The target is a Bacteroidota protein annotated as bacteriocin-protection, YdeI or OmpD-associated: MEEKSFRFTAPLEVIRGTLKSTVIFVPEAILEKLPKGRIRTEGTMNGTPFALAIQYKKDRSRYLVVGSILRRAAKLKEGDRVQVIFRLTDPNKLVIPEELEAVLAQDAEAAEIWNTFTQGYQRSLVYYITSVKNIDSRIKRAFEIVEKSKMRALSGQKAKTKKEKE

The starting design is a 67-residue minibinder: MSEEAKEVIAILKTGILTLSQYKRVRKLQKKMSKKEFENAFVEGTKKLPEERAEIFQLFDIKAAENQ

The site is mostly helical. Target Ala102, Val103, Ile139 and Phe143 form a nonpolar patch, bordered by Glu98, Gln106, Asp136, Lys140 and Glu147. The binder meets it with helix 2, the preceding loop and helix 4.

All structures and binding changes here come from computer predictions, not measurements. Each candidate is built on, and compared with, the best design so far, called the template.

## Candidate 1

D60L is expected to give a much stronger binder and enters the template. Neither side chain at this helix 4 position holds a steady target contact, so the effect seems indirect. Elsewhere, binder Tyr22 gains contact with target Lys140, and binder Glu54 pairs with target Arg71.

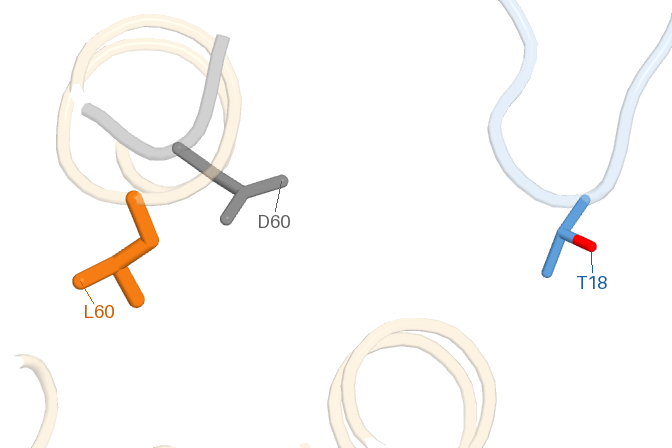
D60L near target Thr18, with the old side chain gray, the new one orange and the target blue. Here and below, any dashes link polar atoms that lie close in one sampled model; the discussion ignores those that don't recur across predictions.

## Candidate 2

F41I with L58H is predicted to be deleterious. Binder position 41, in helix 3, loses target Leu19, while position 58 trades packing against target Glu98 for a hydrogen bond. Either loss of packing could be responsible.

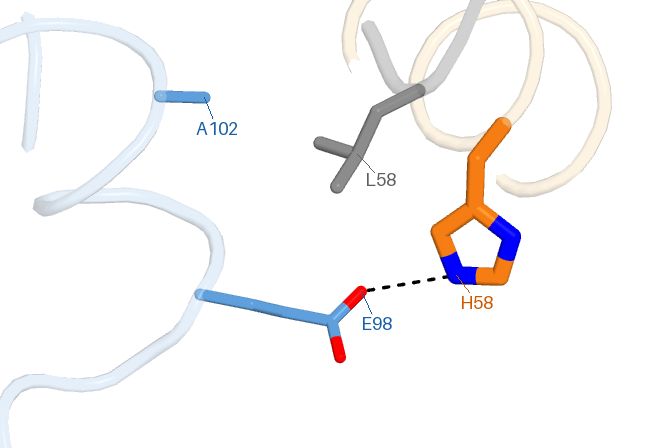
L58H beside target Glu98 and Ala102.

## Candidate 3

Together, R26Q, E51N and A63Y are predicted to be severely damaging. No reliable placement emerges, so the new contacts are unknown. Glutamine cannot reproduce binder Arg26's salt bridge to target Asp136, and tyrosine might crowd target Ile135 and Ile139, but neither explanation is tested alone.

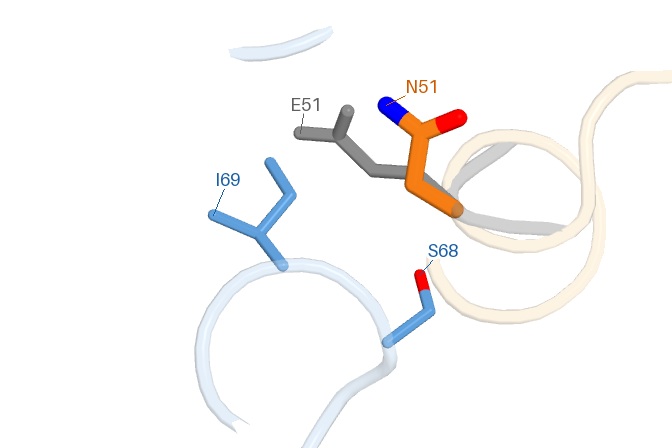
E51N laid onto the template's pose, near target Ser68 and Ile69.

## Candidate 4

Combining F41V and E51R is expected to make a weaker binder. Binder Phe41 rests on target Leu19, and binder Glu51 on target Ile69. Neither replacement keeps a steady contact, and binder Glu50 also loses its salt bridge to target Arg71.

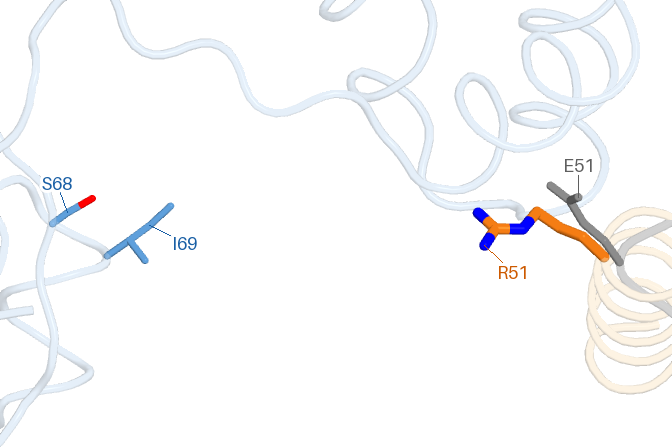
E51R near target Ser68 and Ile69.

## Candidate 5

The swap I55W is predicted to be damaging. In helix 4, isoleucine lies against target Ala102 and Ala105, whereas tryptophan meets Ala105 and Gln106. The large ring may fit poorly where the helices approach closely.

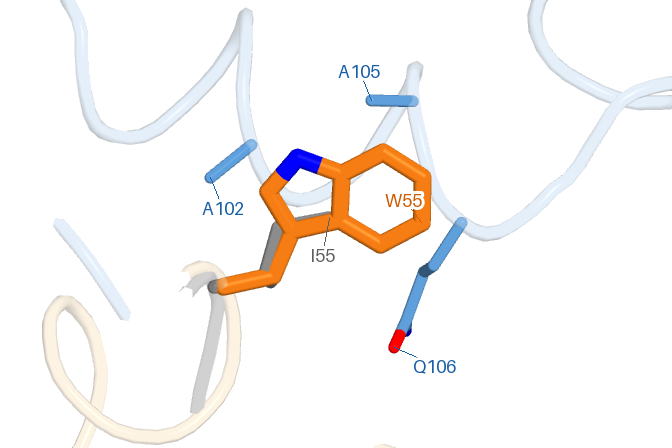
I55W with target Ala102, Ala105 and Gln106.

## Candidate 6

A weaker binder is expected from Y22F with E38T. Binder Phe22 keeps most of the ring's packing but lacks the hydroxyl that bonds to target Asp136. That loss is a plausible cause, since binder position 38 touches target Thr18 either way, though the swaps are not separated.

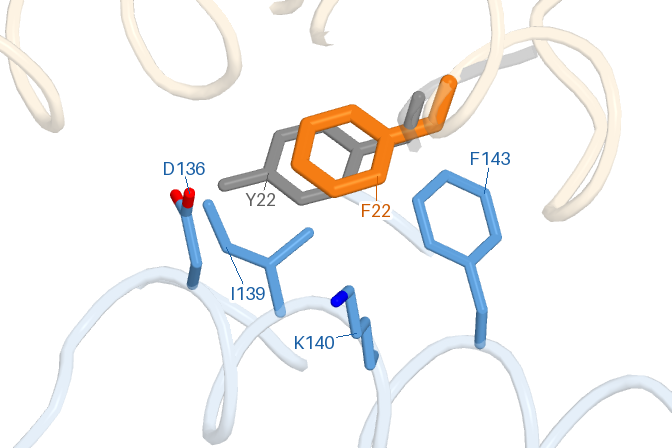
Y22F with target Asp136, Ile139, Lys140 and Phe143.

## Candidate 7

L58Y is predicted to be neutral, and the template keeps leucine. Tyrosine extends the contact from target Glu98 to Glu99 and Ala102, but binder Lys62 loses its salt bridge to Glu98. These changes may cancel.

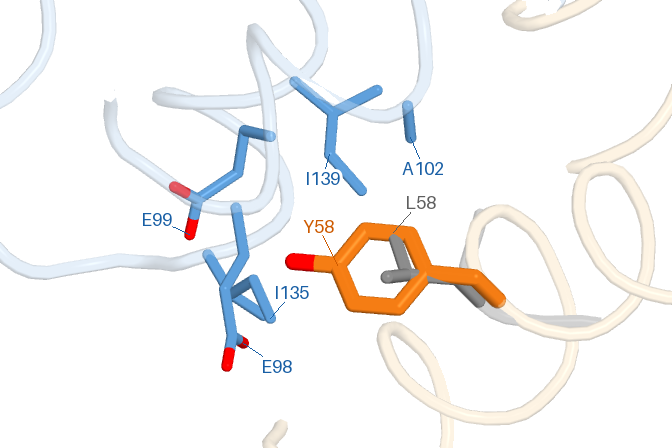
L58Y with target Glu98, Glu99, Ala102, Ile135 and Ile139.

## Candidate 8

At the same position, L58T is predicted to be deleterious. Threonine retains target Glu98 and adds Ala102, so its own contacts do not explain this. Its branched, polar side chain may suit helix 4 less well.

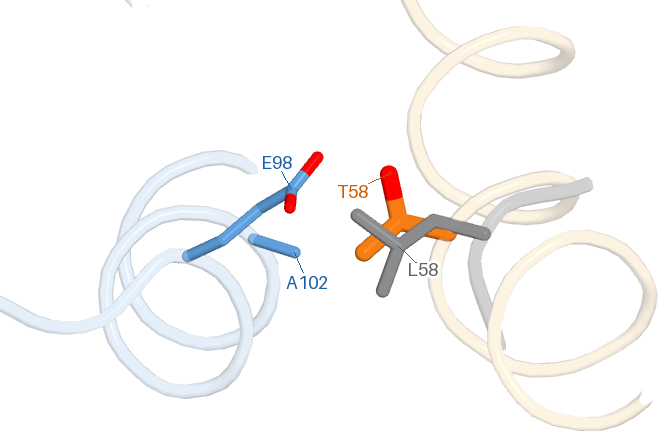
L58T beside target Glu98 and Ala102.

## Candidate 9

I55V plus Q57K is expected to yield a weaker binder. The shorter valine keeps target Ala102 but loses Ala105. Lysine gives up binder Gln57's packing against target Leu19 and its hydrogen bond to target Ser21. Both swaps may contribute.

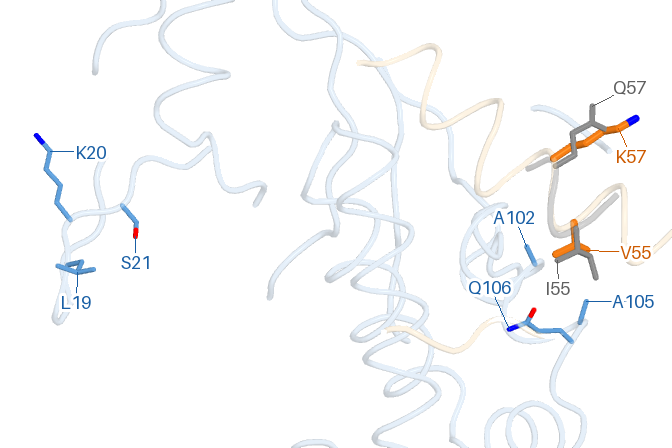
I55V and Q57K with target Leu19, Ser21, Ala102 and Ala105.

## Candidate 10

The trio I55V, F56H and F59V is predicted to be damaging. Binder Phe59 spans the nonpolar patch, while valine there reaches only target Ile139. Uncovering the patch is a likely cost, as binder Val55 keeps its partners and position 56 remains marginal.

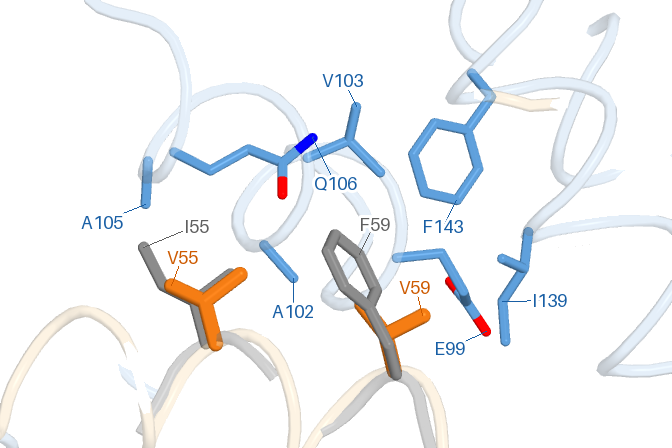
F59V and I55V with target Ala102, Val103, Ala105, Ile139 and Phe143.

## Candidate 11

I16M with I55P is predicted to be beneficial, and both join the template. In the binder's loop, Ile16 only grazes target Gln106, whereas the longer methionine lies against Gln106 and Asp107. Binder Pro55 keeps just target Ala102. Proline often disrupts helices, and whether it helps or is merely accommodated here is unresolved.

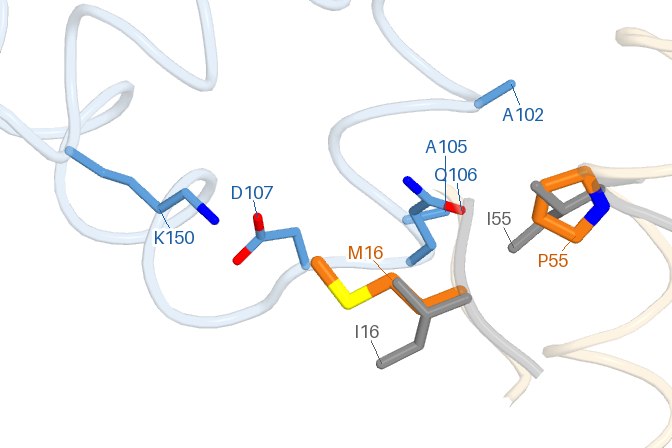
I55P and I16M with target Ala102, Ala105, Gln106 and Asp107.

## Candidate 12

R52F, F59L and E65A are jointly predicted to be advantageous and are carried forward. The binder shifts: its Leu59 meets target Glu98, Glu99 and Ile139, while its Phe56 takes over target Ala102, Val103 and Gln106 from Phe59. Binder Phe52 replaces a hydrogen bond to Gln106's backbone with packing, and Ala65 has no steady contact. The handover between rings may explain why shrinking position 59 is acceptable here.

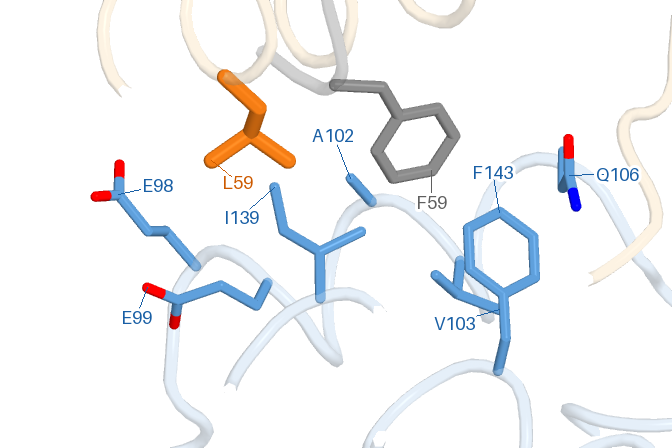
F59L with target Glu98, Glu99, Ala102, Val103, Ile139 and Phe143.

## Candidate 13

A much weaker binder is expected from T18I with L19H. Binder position 18 stays peripheral. Binder His19, in helix 2, still touches target Lys140 and Phe143, but the backbone hydrogen bond to target Glu147 disappears. The more polar ring may seat this helix less well than leucine.

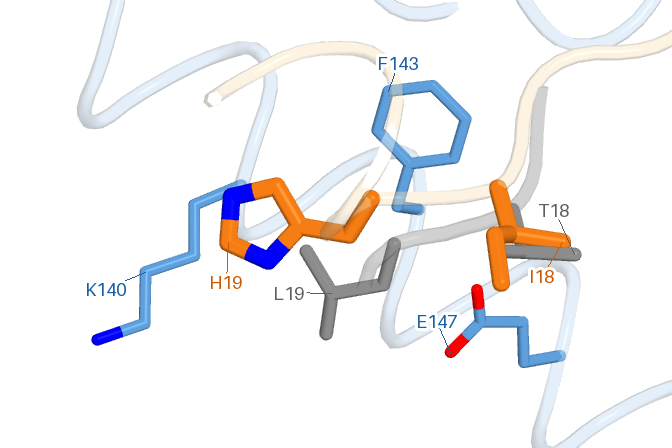
L19H and T18I with target Lys140, Phe143 and Glu147.

## Candidate 14

L59K with Q67S is predicted to be strongly deleterious. Binder Lys59 forms a salt bridge with target Glu98 but abandons Glu99 and Ile139. Since the binder's terminal position 67 has no steady contact either way, the charge pair probably fails to repay the lost packing.

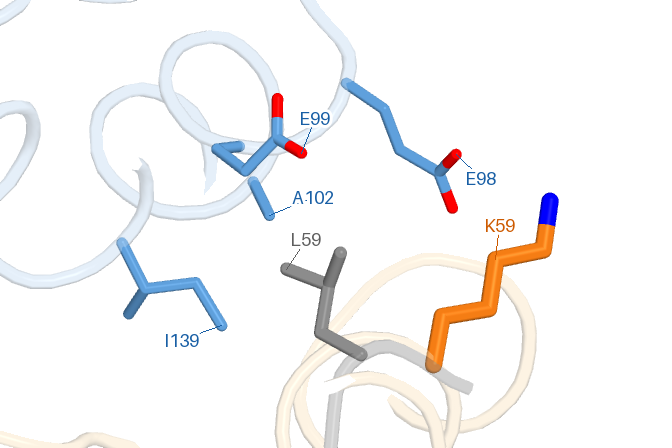
L59K with target Glu98, Glu99, Ala102 and Ile139.

## Candidate 15

K23Y is predicted to be very damaging. Binder Lys23, in helix 2, lies along target Lys140, while tyrosine instead engages target Asp136 and bonds to its backbone. The binder moves, its Leu17 leaving target Phe143 and its Leu19 losing the bond to target Glu147. The new contact apparently comes at the expense of established ones.

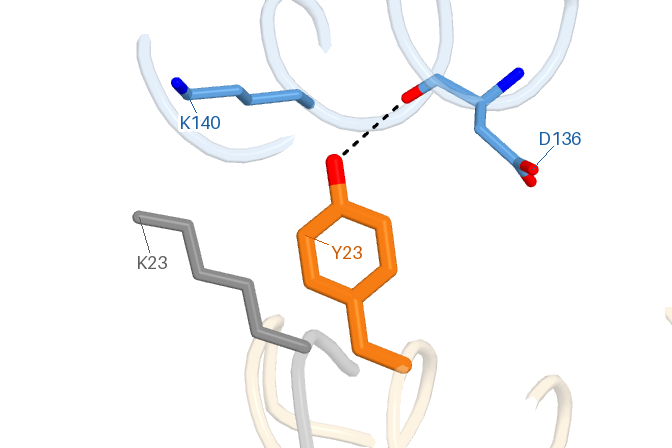
K23Y beside target Asp136 and Lys140.

## Candidate 16

With F56L, the candidate is expected to be a weaker binder. Binder Phe56 covers target Ala102, Val103, Gln106 and Phe143, but leucine merely brushes Gln106. This single swap suggests that the ring's reach now matters for covering the patch.

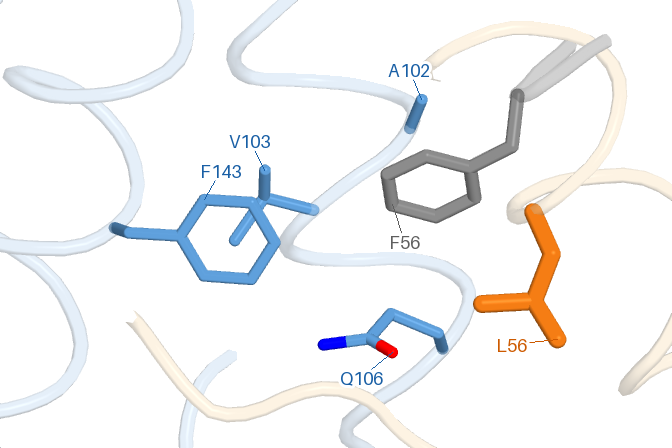
F56L with target Ala102, Val103, Gln106 and Phe143.

## Candidate 17

L58Y, tried on the current template, is predicted to be beneficial and is kept. Both side chains only skim target Glu98, but binder Asn66 now rests against target Ile135 and bonds to its backbone. The gain seems indirect, and the earlier neutral result shows how a swap's value depends on its surroundings.

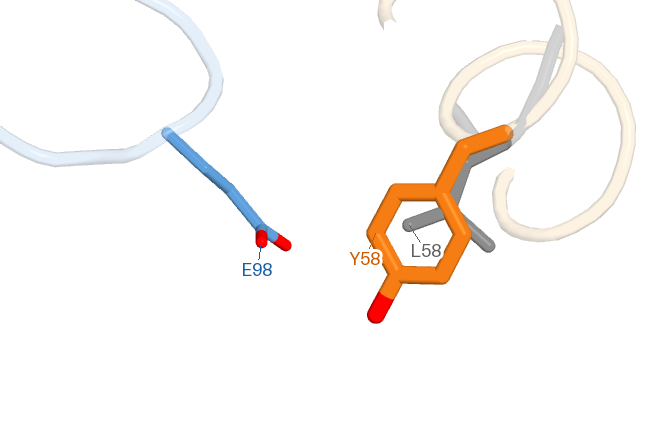
L58Y beside target Glu98.

## Candidate 18

Pairing L19E with F56L is expected to give a far weaker binder. Binder Glu19 loses target Lys140 and the backbone bond to target Glu147, whose negative charge may repel it. Binder Leu56 again withdraws from the patch, and the pose changes. The drop exceeds that for F56L alone, which points to Glu19, although the templates differ.

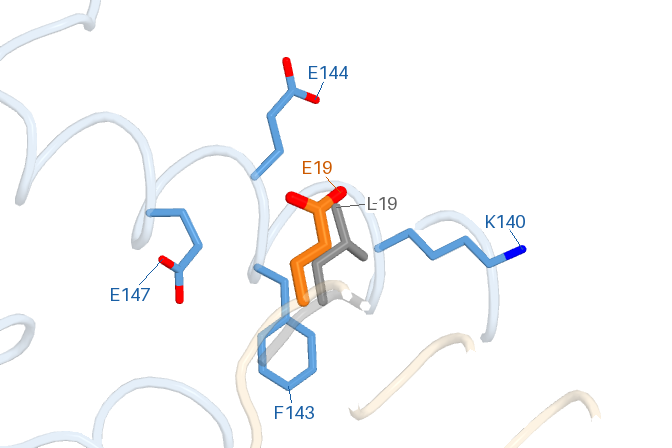
L19E with target Lys140, Phe143, Glu144 and Glu147.

## What the predictions favor

Candidate 17 is the best overall and is expected to be a much stronger binder than the start. It carries I16M, R52F, I55P, L58Y, F59L, D60L and E65A.

Its sequence is: MSEEAKEVIAILKTGMLTLSQYKRVRKLQKKMSKKEFENAFVEGTKKLPEEFAEPFQYLLIKAAANQ

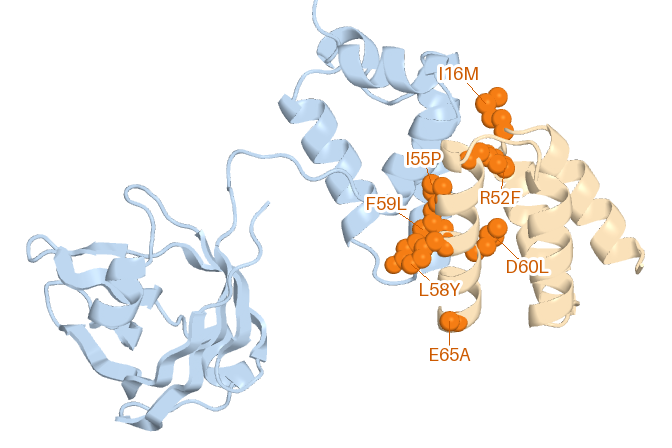
The final complex, with the target pale blue, the binder pale orange and side chains changed from the start as orange spheres.

The predictions favor nonpolar cover for the target's central patch, supplied by binder Leu17, Leu19, Tyr22, Phe56 and Leu59. In the final pose, position 56 prefers phenylalanine to leucine. Binder Met16 and Phe52 add packing around target Gln106, while Leu60 and Tyr58 appear to help indirectly.

Around the patch, the favored designs keep matched polar partners. Binder Tyr22 and Arg26 offer a hydroxyl and a positive charge to target Asp136, and binder Lys62 pairs with target Glu98. The backbones of binder Leu17 and Leu19 bond to target Gln106 and Glu147, respectively.

Single swaps argue against tyrosine at binder position 23, tryptophan at 55 and threonine at 58. Combined swaps warn, less specifically, against polar or charged side chains at 19, lysine or valine at 59, and removing the partners of target Asp136. In these predictions, a new hydrogen bond or salt bridge is a poor trade when it displaces packing on the central patch.